# An antibody against a DUF4258 protein from Methanocella conradii

This site posed a problem of mixed chemistry. Its helices, strand and loops set greasy side chains beside acidic ones, so a binder had to cover hydrocarbon without stranding charged groups away from water.

The target was a DUF4258 domain-containing protein from Methanocella conradii: MSKKPRISVGHIKKLIKDGRVEFNEHGLYRSIQRNITIDQAIYTIMNGELIEKNENITPYPTAKFRCEIDGKMLIVHITQSRFYIVIRTVYWES

The starting binder was an antibody Fv: VH: EVKLVESGGGLVKPGGSLKLSCAASGFTLKSNYMSWVRQTADKRLEWVASITPLGFAFYSGSVKGRFTISRDIARNILYLQMSSLRSEDTAMYYCARAEGNLYAMDHWGQGTLVTVSS VL: DVVVTQTPLSLPVSLGDQASISCRSSEVPLSKERSLLVEWYLQKPGQSPKLLIYKLSDRYPGVPDRFSGSGSGTDFTLKISRVEAEDLGVYYCFDRFFSRSKFGGGTKLEIK

Predicted starting complex, target first:
């Protein structure tokens, strides 16, 4: 049995440092709607806390990161594909 | 006054390398989203690469792995290191700025010409 | 891969005419609001491109109100209500989509 891909924070950070990060359509829309910059989202992945992962989703696992940005908590939800990180949505935690 | 001045263009053979510079004044590179955009002889525009205020870089598929965008924050200079150059990389190369989270390129330099020919 | 198709390639007008330029992105959005990051640029002969419209419909400061942008989904339009001599040149749309961002092929606005 092939093992399912696992969330690896080290691999996620390496992909981001290599510039292998992008938004999907929904994530980009939400970033603009909610006035969340690309840098705030990337900062949250690089320096925030992994608060959720789902390794049972196909084809790729997902994760959520949380970080305090200017007194508010930012949540960034990603897909970890083999070669890219896809930012699926961004939002402020109530 | 915001000003962007590109330099470092020239004639280079296929497979060669070239490093472009963009001297910025009137703002700091540290606070701004910066891009390289090229224009070929048929007047088509192509986005090439961007770098965020925190230094994260993104590339078009046509240049990924061959070009590197970088900055010297202290000198306020944006760079484009080009390697493995091909004839289709022949273009006028512009640097451009987007203030804050607008992302739109509201200031462009005059461009520097790169010609890749044998 | 994303393709942005811009029409027409050439738009001959008389001064004072209305003008309309269209772009279509091949990328089908997951959200109908994807078009929010469309930009329009004007390049005059011998000059660098200049920003006219960003975020689909917001005019950059100093851009006359005769320029308006609109669109939905994958279809975007720039309109000029009364063309002036200073408006002549080549117009480009830009579909901002992170590492997959693309310009349209350009539309030359010129006198009949």
């Amino acid at each position: 049995m092939s093992k399912k891909p696992r969330i690896s924070v080290g691999h996620i950070k390496k992909l981001i440092k290599d510039g292998r990060v992008e938004f999907n359509e929904h994530g980009l829309y939400r970033s603009i709607q909610r006035n969340i910059t690309i840098d705030q989202a990337i900062y949250t992945i690089m320096n925030g806390e992994l608060i959720e992962k789902n390794e049972n989703i196909t084809p790729y696992p997902t994760a959520k990161f949380r970080c305090e940005i200017d007194g508010k908590m930012l949540i960034v939800h990603i897909t970890q594909s083999r070669f890219y990180i896809v930012i699926r949505t961004v939002y402020w935690e109530s | 006054e915001v000003k962007l001045v590109e330099s470092g263009g020239g004639l280079v053979k296929p497979g060669g390398s070239l490093k472009l510079s963009c001297a910025a004044s009137g703002f700091t590179l540290k606070s701004n989203y910066m891009s390289w955009v090229r224009q070929t002889a048929d007047k088509r525009l192509e986005w090439v690469a961007s770098i965020t205020p925190l230094g994260f870089a993104f590339y078009s598929g046509s240049v990924k792995g061959r070009f590197t965008i970088s900055r010297d924050i202290a000198r306020n200079i944006l760079y484009l290191q080009m390697s493995s150059l091909r004839s289709e990389d022949t273009a006028m190369y512009y640097c451009a700025r987007a203030e804050g989270n607008l992302y739109a390129m509201d200031h462009w330099g005059q461009g520097t010409l790169v010609t890749v020919s044998s | 891969d994303v393709v942005v198709t811009q029409t027409p390639l050439s738009l001959p007008v008389s001064l004072g005419d209305q003008a309309s330029i269209s772009c279509r992105s091949s990328e089908v959005p997951l959200s109908k609001e994807r078009s929010l990051l469309v930009e329009w640029y004007l390049q005059k002969p011998g000059q660098s491109p200049k920003l006219l419209i960003y975020k689909l419909s917001d005019r950059y400061p100093g851009v006359p109100d005769r320029f308006s942008g609109s669109g939905s989904g994958t279809d975007f339009t720039l309109k000029i209500s009364r063309v002036e001599a200073e408006d002549l040149g080549v117009y480009y749309c830009f579909d901002r989509f992170f590492s997959r961002s693309k310009f349209g092929g350009g539309t030359k606005l010129e006198i009949k």

All structures and outcomes here were computed, and none was confirmed by experiment. Numbering runs sequentially along each chain. Binder residues are marked VH or VL, and each mutant was built on, and compared with, the running best.

## Around target Ile38 and Leu28

We began with VH Tyr103Leu, in CDR-H3. The tyrosine packed against target Ile38 and hydrogen-bonded to its backbone. Predicted binding was reduced, and the model found no reliable pose. A branched side chain with no polar group may have fitted this spot awkwardly.

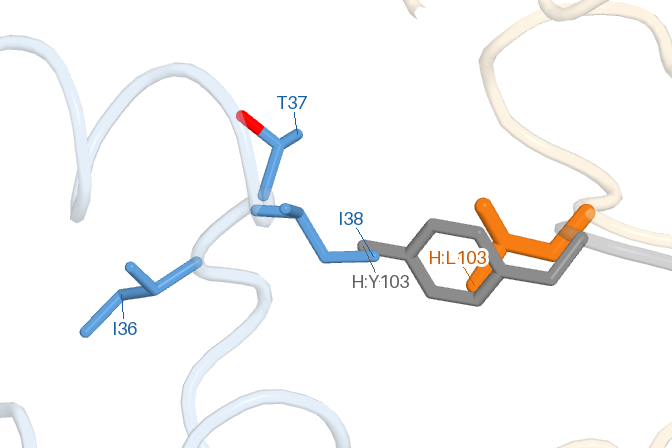
VH Tyr103Leu near target Ile36, Thr37 and Ile38, with the old side chain gray, the new one orange and the target's residues blue. Dashes in these pictures mark polar contacts in a single prediction; a bond that most other predictions lack is treated as absent in the text.

Next came VL Pro29Asn+Leu37Met, in CDR-L1. The proline grazed target Glu25, while the leucine lay against Leu28 and Ile32. This mutant was a poorer predicted binder. The asparagine met target Phe83, the methionine kept only Leu28, and hydrogen bonds from VH Lys64 and VH Asn101 disappeared. A looser loop or a thinner hydrophobic contact could have been responsible.

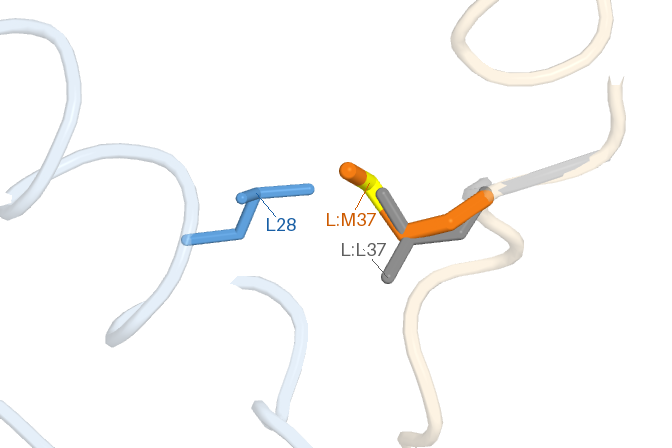
VL Leu37Met beside target Leu28, with the old binder laid onto the new pose.

VH Tyr103Ser + VL Ser99Val again replaced the tyrosine on target Ile38, along with a CDR-L3 serine that brushed Glu22. The pair gave a predicted gain and became the running best. The new serine made no lasting contact, and the valine only skimmed target Val21 and Glu22. VH Asn101, however, traded its hydrogen bond to target Asn35 for bonds to the backbone of Ile36 and Ile38, while VL Arg34 lost its salt bridge to Glu25. Perhaps the small serine let CDR-H3 settle closer, although neither mutation was tested alone.

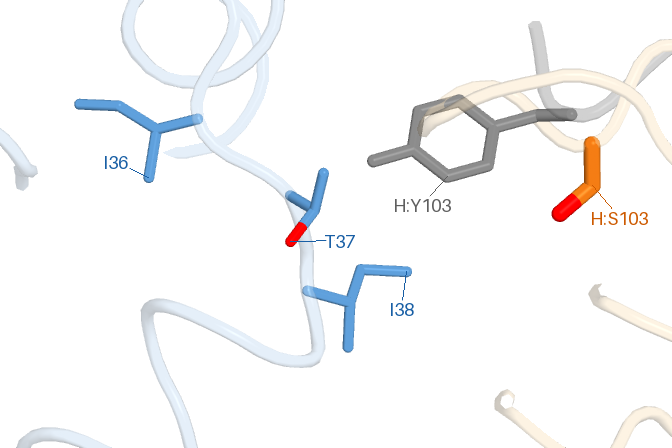
VH Tyr103Ser near target Ile36, Thr37 and Ile38.

## CDR-H2 and the light-chain loops

VH Phe56Tyr added a hydroxyl to a CDR-H2 ring resting on target Ile16 and Ile42. Predicted binding improved, and the tyrosine was carried forward. It kept both partners, while VL Leu36 lost a contact with target Ile32, so the contacts did not explain the gain. The hydroxyl may have suited a partly exposed position.

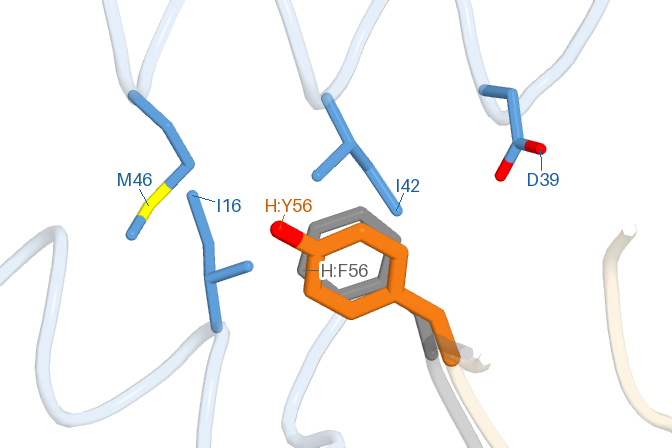
VH Phe56Tyr with target Ile16, Asp39, Ile42 and Met46.

VH Leu54Ile + VL Leu36Ile exchanged two leucines for their isomer. The first packed on target Asp39 and hydrogen-bonded to it through its own backbone; the second leaned on Tyr29. The mutant was far less likely to bind, by the model, and had no trustworthy pose. Isoleucine branches next to the backbone, which might have strained either loop.

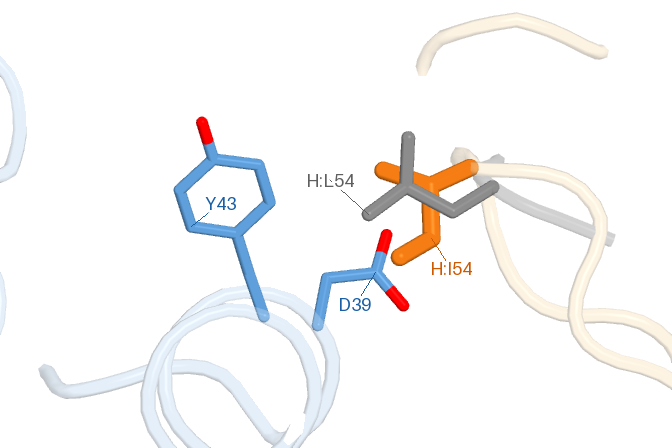
VH Leu54Ile near target Asp39 and Tyr43.

VL Leu36Asp+Phe98Pro changed the leucine on target Tyr29 and a CDR-L3 ring spanning Val21, Glu22, Phe23 and Ile38. A large predicted loss followed, with the binder's placement uncertain. Aspartate offers little surface for packing, and proline could hardly replace a broad ring, so either may have hurt.

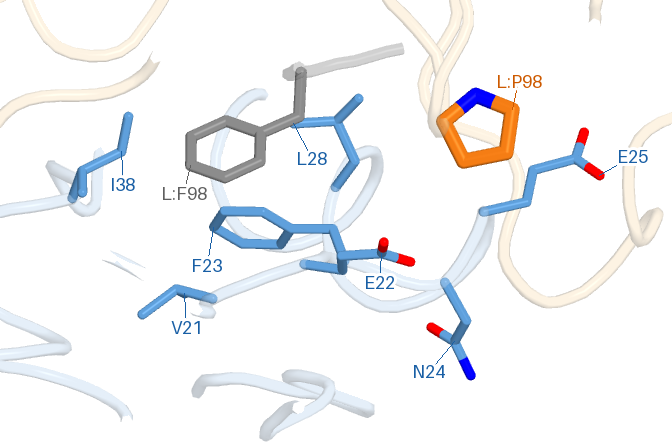
VL Phe98Pro laid onto the earlier design's pose, with target Val21, Glu22, Phe23 and Ile38.

VL Leu37Tyr enlarged a side chain that sat against target Leu28. It was predicted to diminish binding sharply, and no convincing complex emerged. The ring was probably too bulky for the space beside this helix.

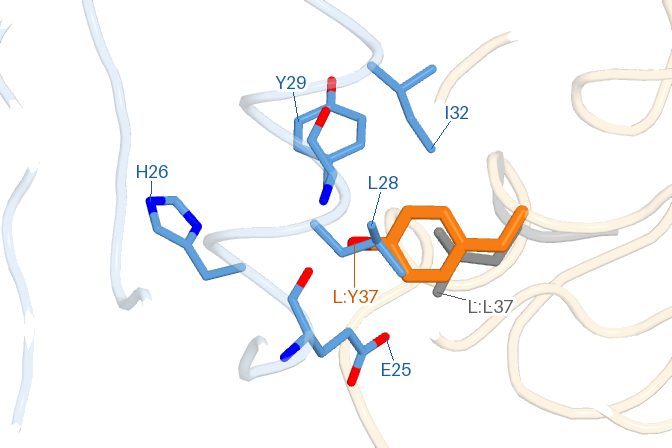
VL Leu37Tyr laid onto the earlier design's pose, near target Leu28, Tyr29 and Ile32.

## Along the target from His26 to Asp39

VH Asn101Glu altered a CDR-H3 residue in light contact with target Ser31, Ile32, Ile36, Thr37 and Ile38. This was a much poorer predicted binder, which the model could not place with confidence. Glutamate is longer and charged, and cannot donate hydrogen bonds as an amide does, a likely handicap among backbone carbonyls and near target Asp39.

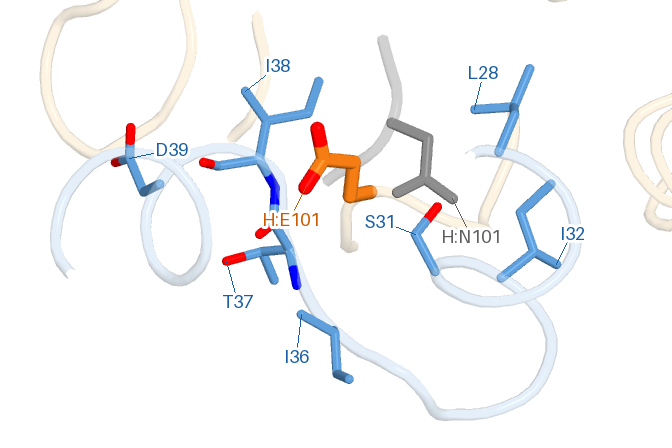
VH Asn101Glu laid onto the earlier design's pose, near target Ile36, Thr37, Ile38 and Asp39.

VH Asn101Asp + VL Leu36Lys put charges in place of that same asparagine and the leucine on target Tyr29. Predicted binding was greatly reduced, again without a dependable pose. Aspartate is about the size of asparagine, hinting that charge was the trouble at this position, but the lysine could have contributed.

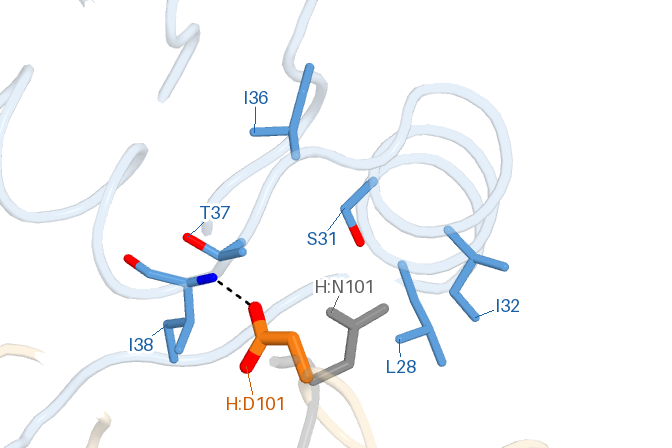
VH Asn101Asp near target Ser31, Ile32, Ile36, Thr37 and Ile38.

VL Leu36Ile was then tried alone, replacing the leucine against target Tyr29. Predicted binding was essentially unchanged, and the running best stayed. Isoleucine kept Tyr29 and also reached Ile32, so either aliphatic shape seemed acceptable. That pointed to VH Leu54Ile as the likelier cause of the earlier double mutant's loss.

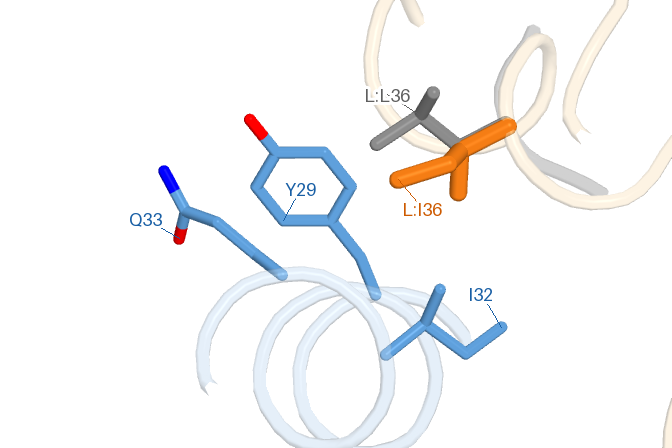
VL Leu36Ile with target Tyr29, Ile32 and Gln33.

VH Tyr33Glu+Leu54Pro replaced a CDR-H1 tyrosine at the fringe of target Thr37, Ile38 and Asp39, and the leucine whose backbone bonded to Asp39. The predicted loss was large, and the pose was unresolved. Proline has no backbone NH to donate, and glutamate brought a like charge toward the aspartate; both were plausible causes.

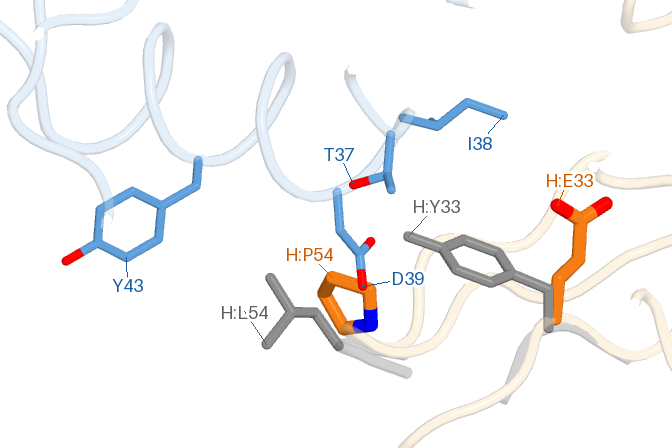
VH Tyr33Glu+Leu54Pro laid onto the earlier design's pose, near target Thr37, Ile38, Asp39 and Tyr43.

VL Glu33Phe changed a CDR-L1 glutamate that hydrogen-bonded to target His26 and packed on both His26 and Tyr29. The mutant was less likely to bind, by the model. The ring retained Tyr29 but gave up His26, and although VH Thr52 gained packing on target Ile38, this apparently did not repay the lost polar contact.

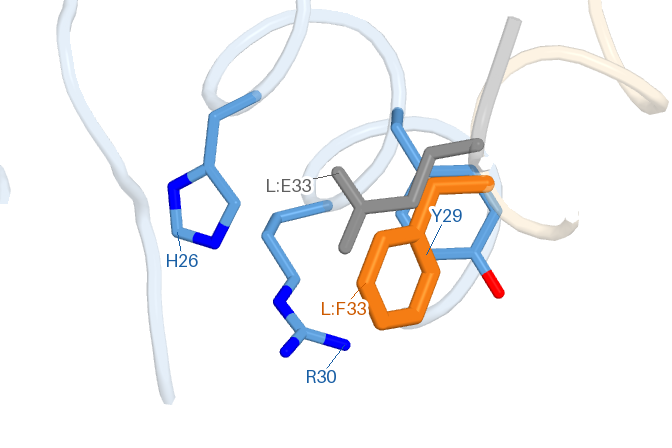
VL Glu33Phe with target His26, Tyr29 and Arg30.

## The CDR-H3 and light-chain contacts

VH Pro53Gly + VL Phe97Gln removed a proline that grazed target Asp39 and a CDR-L3 ring lying on Asn24 and Glu25. The pair was predicted to diminish binding. The glycine backbone formed a hydrogen bond to Asp39, and VH Thr52 and Leu102 gained packing, but the glutamine only brushed target Leu28. Lost aromatic surface or a floppier CDR-H2 may have outweighed the additions.

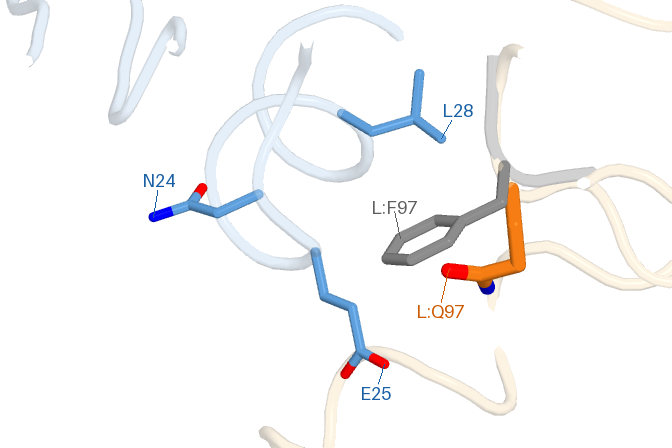
VL Phe97Gln with target Asn24, Glu25 and Leu28.

VH Gly100Asn + VL Leu30Pro changed two residues, in CDR-H3 and CDR-L1, that had no stable contact with the target. This mutant was a better predicted binder and took over as the running best. The new asparagine packed on target Thr37, VH Asn101 on Ile38, and VH Leu102 on Ile32 and Asn35, though VL Arg100 lost its salt bridge to Glu22. The proline remained out of contact. Both mutations restrict backbone freedom and may have steadied their loops, but their shares could not be separated.

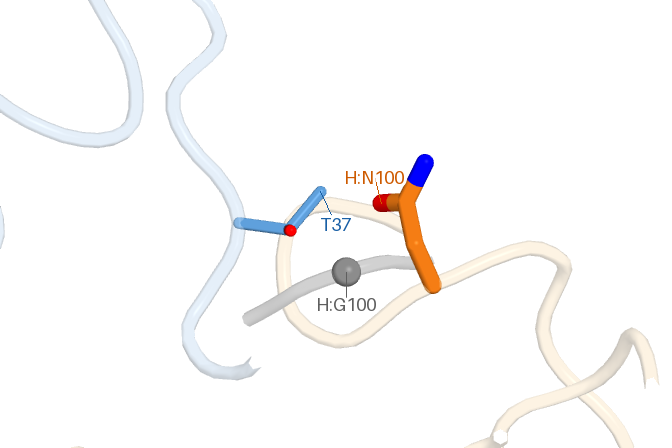
VH Gly100Asn beside target Thr37.

VL Leu37Gly+Phe98Leu trimmed the leucine on target Leu28 and Ile32, and the ring across Val21, Glu22, Phe23 and Ile38. Predicted binding fell steeply. Glycine scarcely reached Ile32, the new leucine held only Phe23, and VH Tyr56 lost target Ile16. The smaller residues probably left the hydrophobic surface poorly covered.

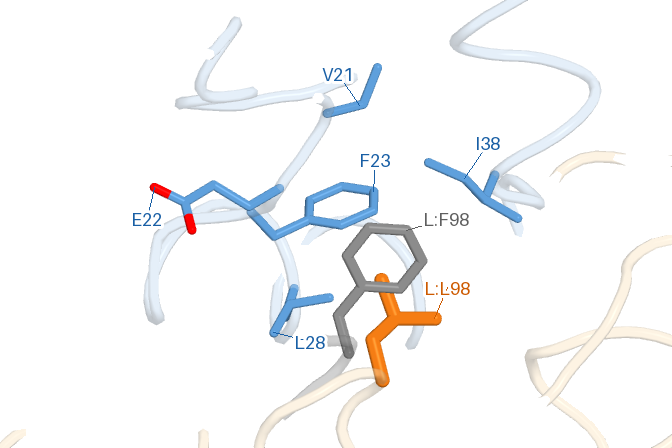
VL Phe98Leu with target Val21, Glu22, Phe23, Leu28 and Ile38.

VL Lys55Leu replaced a CDR-L2 lysine that made only glancing contact with target Ile32. The result was a large predicted loss. The leucine found no steady partner and the pose shifted, separating VH Tyr56 from target Ile16, VH Phe58 from Ile38 and VH Asn100 from Thr37. So faint an original contact did not explain this; the lysine may have supported neighboring loops.

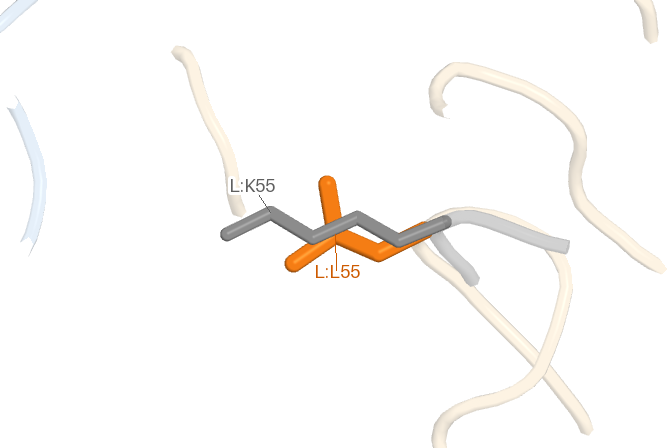
VL Lys55Leu, with the old binder laid onto the new pose and no target residue close enough to be drawn.

## What this target wants

The best design overall carried VH Phe56Tyr+Gly100Asn+Tyr103Ser and VL Leu30Pro+Ser99Val. It was a far better predicted binder than the start, with a confidently modelled interface.

Its sequence was: VH: EVKLVESGGGLVKPGGSLKLSCAASGFTLKSNYMSWVRQTADKRLEWVASITPLGYAFYSGSVKGRFTISRDIARNILYLQMSSLRSEDTAMYYCARAENNLSAMDHWGQGTLVTVSS VL: DVVVTQTPLSLPVSLGDQASISCRSSEVPPSKERSLLVEWYLQKPGQSPKLLIYKLSDRYPGVPDRFSGSGSGTDFTLKISRVEAEDLGVYYCFDRFFVRSKFGGGTKLEIK

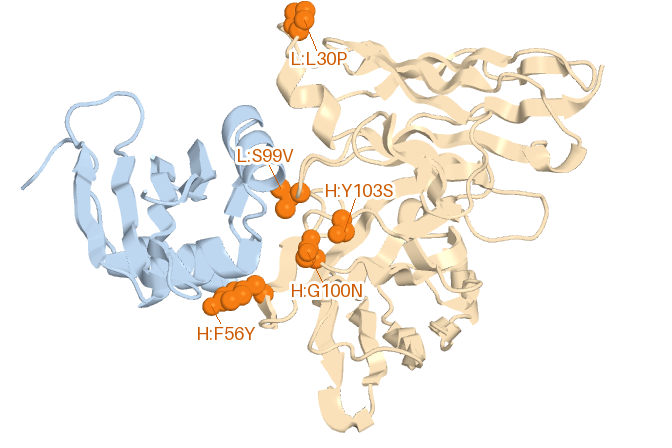
The final complex, with the target pale blue, the binder pale orange and the side chains that differ from the start as orange spheres.

The predictions favored aromatic cover for the target's hydrophobic surface: VH Tyr56 on Ile16 and Ile42, VH Phe58 and VL Phe98 on Val21 and Ile38, and VL Phe97 on Asn24, Glu25 and Leu28. Along the target's helix they favored medium aliphatic side chains, with VL Leu37 on Leu28 and Ile32, and leucine or isoleucine at VL 36 against Tyr29.

Polar anchors completed the modelled interface. VH Thr52 and the backbone of VH Leu54 held target Asp39, VL Glu33 held His26, and neutral VH Asn101 bonded to the backbone of Ile38. Beside it, VH Asn100 and Leu102 packed on the target's loop, in a CDR-H3 that carried a small serine at 103.

The predictions argued against an acid at VH 101, leucine at VH 103, a bulky ring at VL 37, and replacing VL Glu33 or Lys55 with a hydrophobic residue. Less directly, since these mutations came in pairs, they discouraged isoleucine or proline at VH 54, charge at VL 36, and shrinking VL Leu37, Phe97 or Phe98.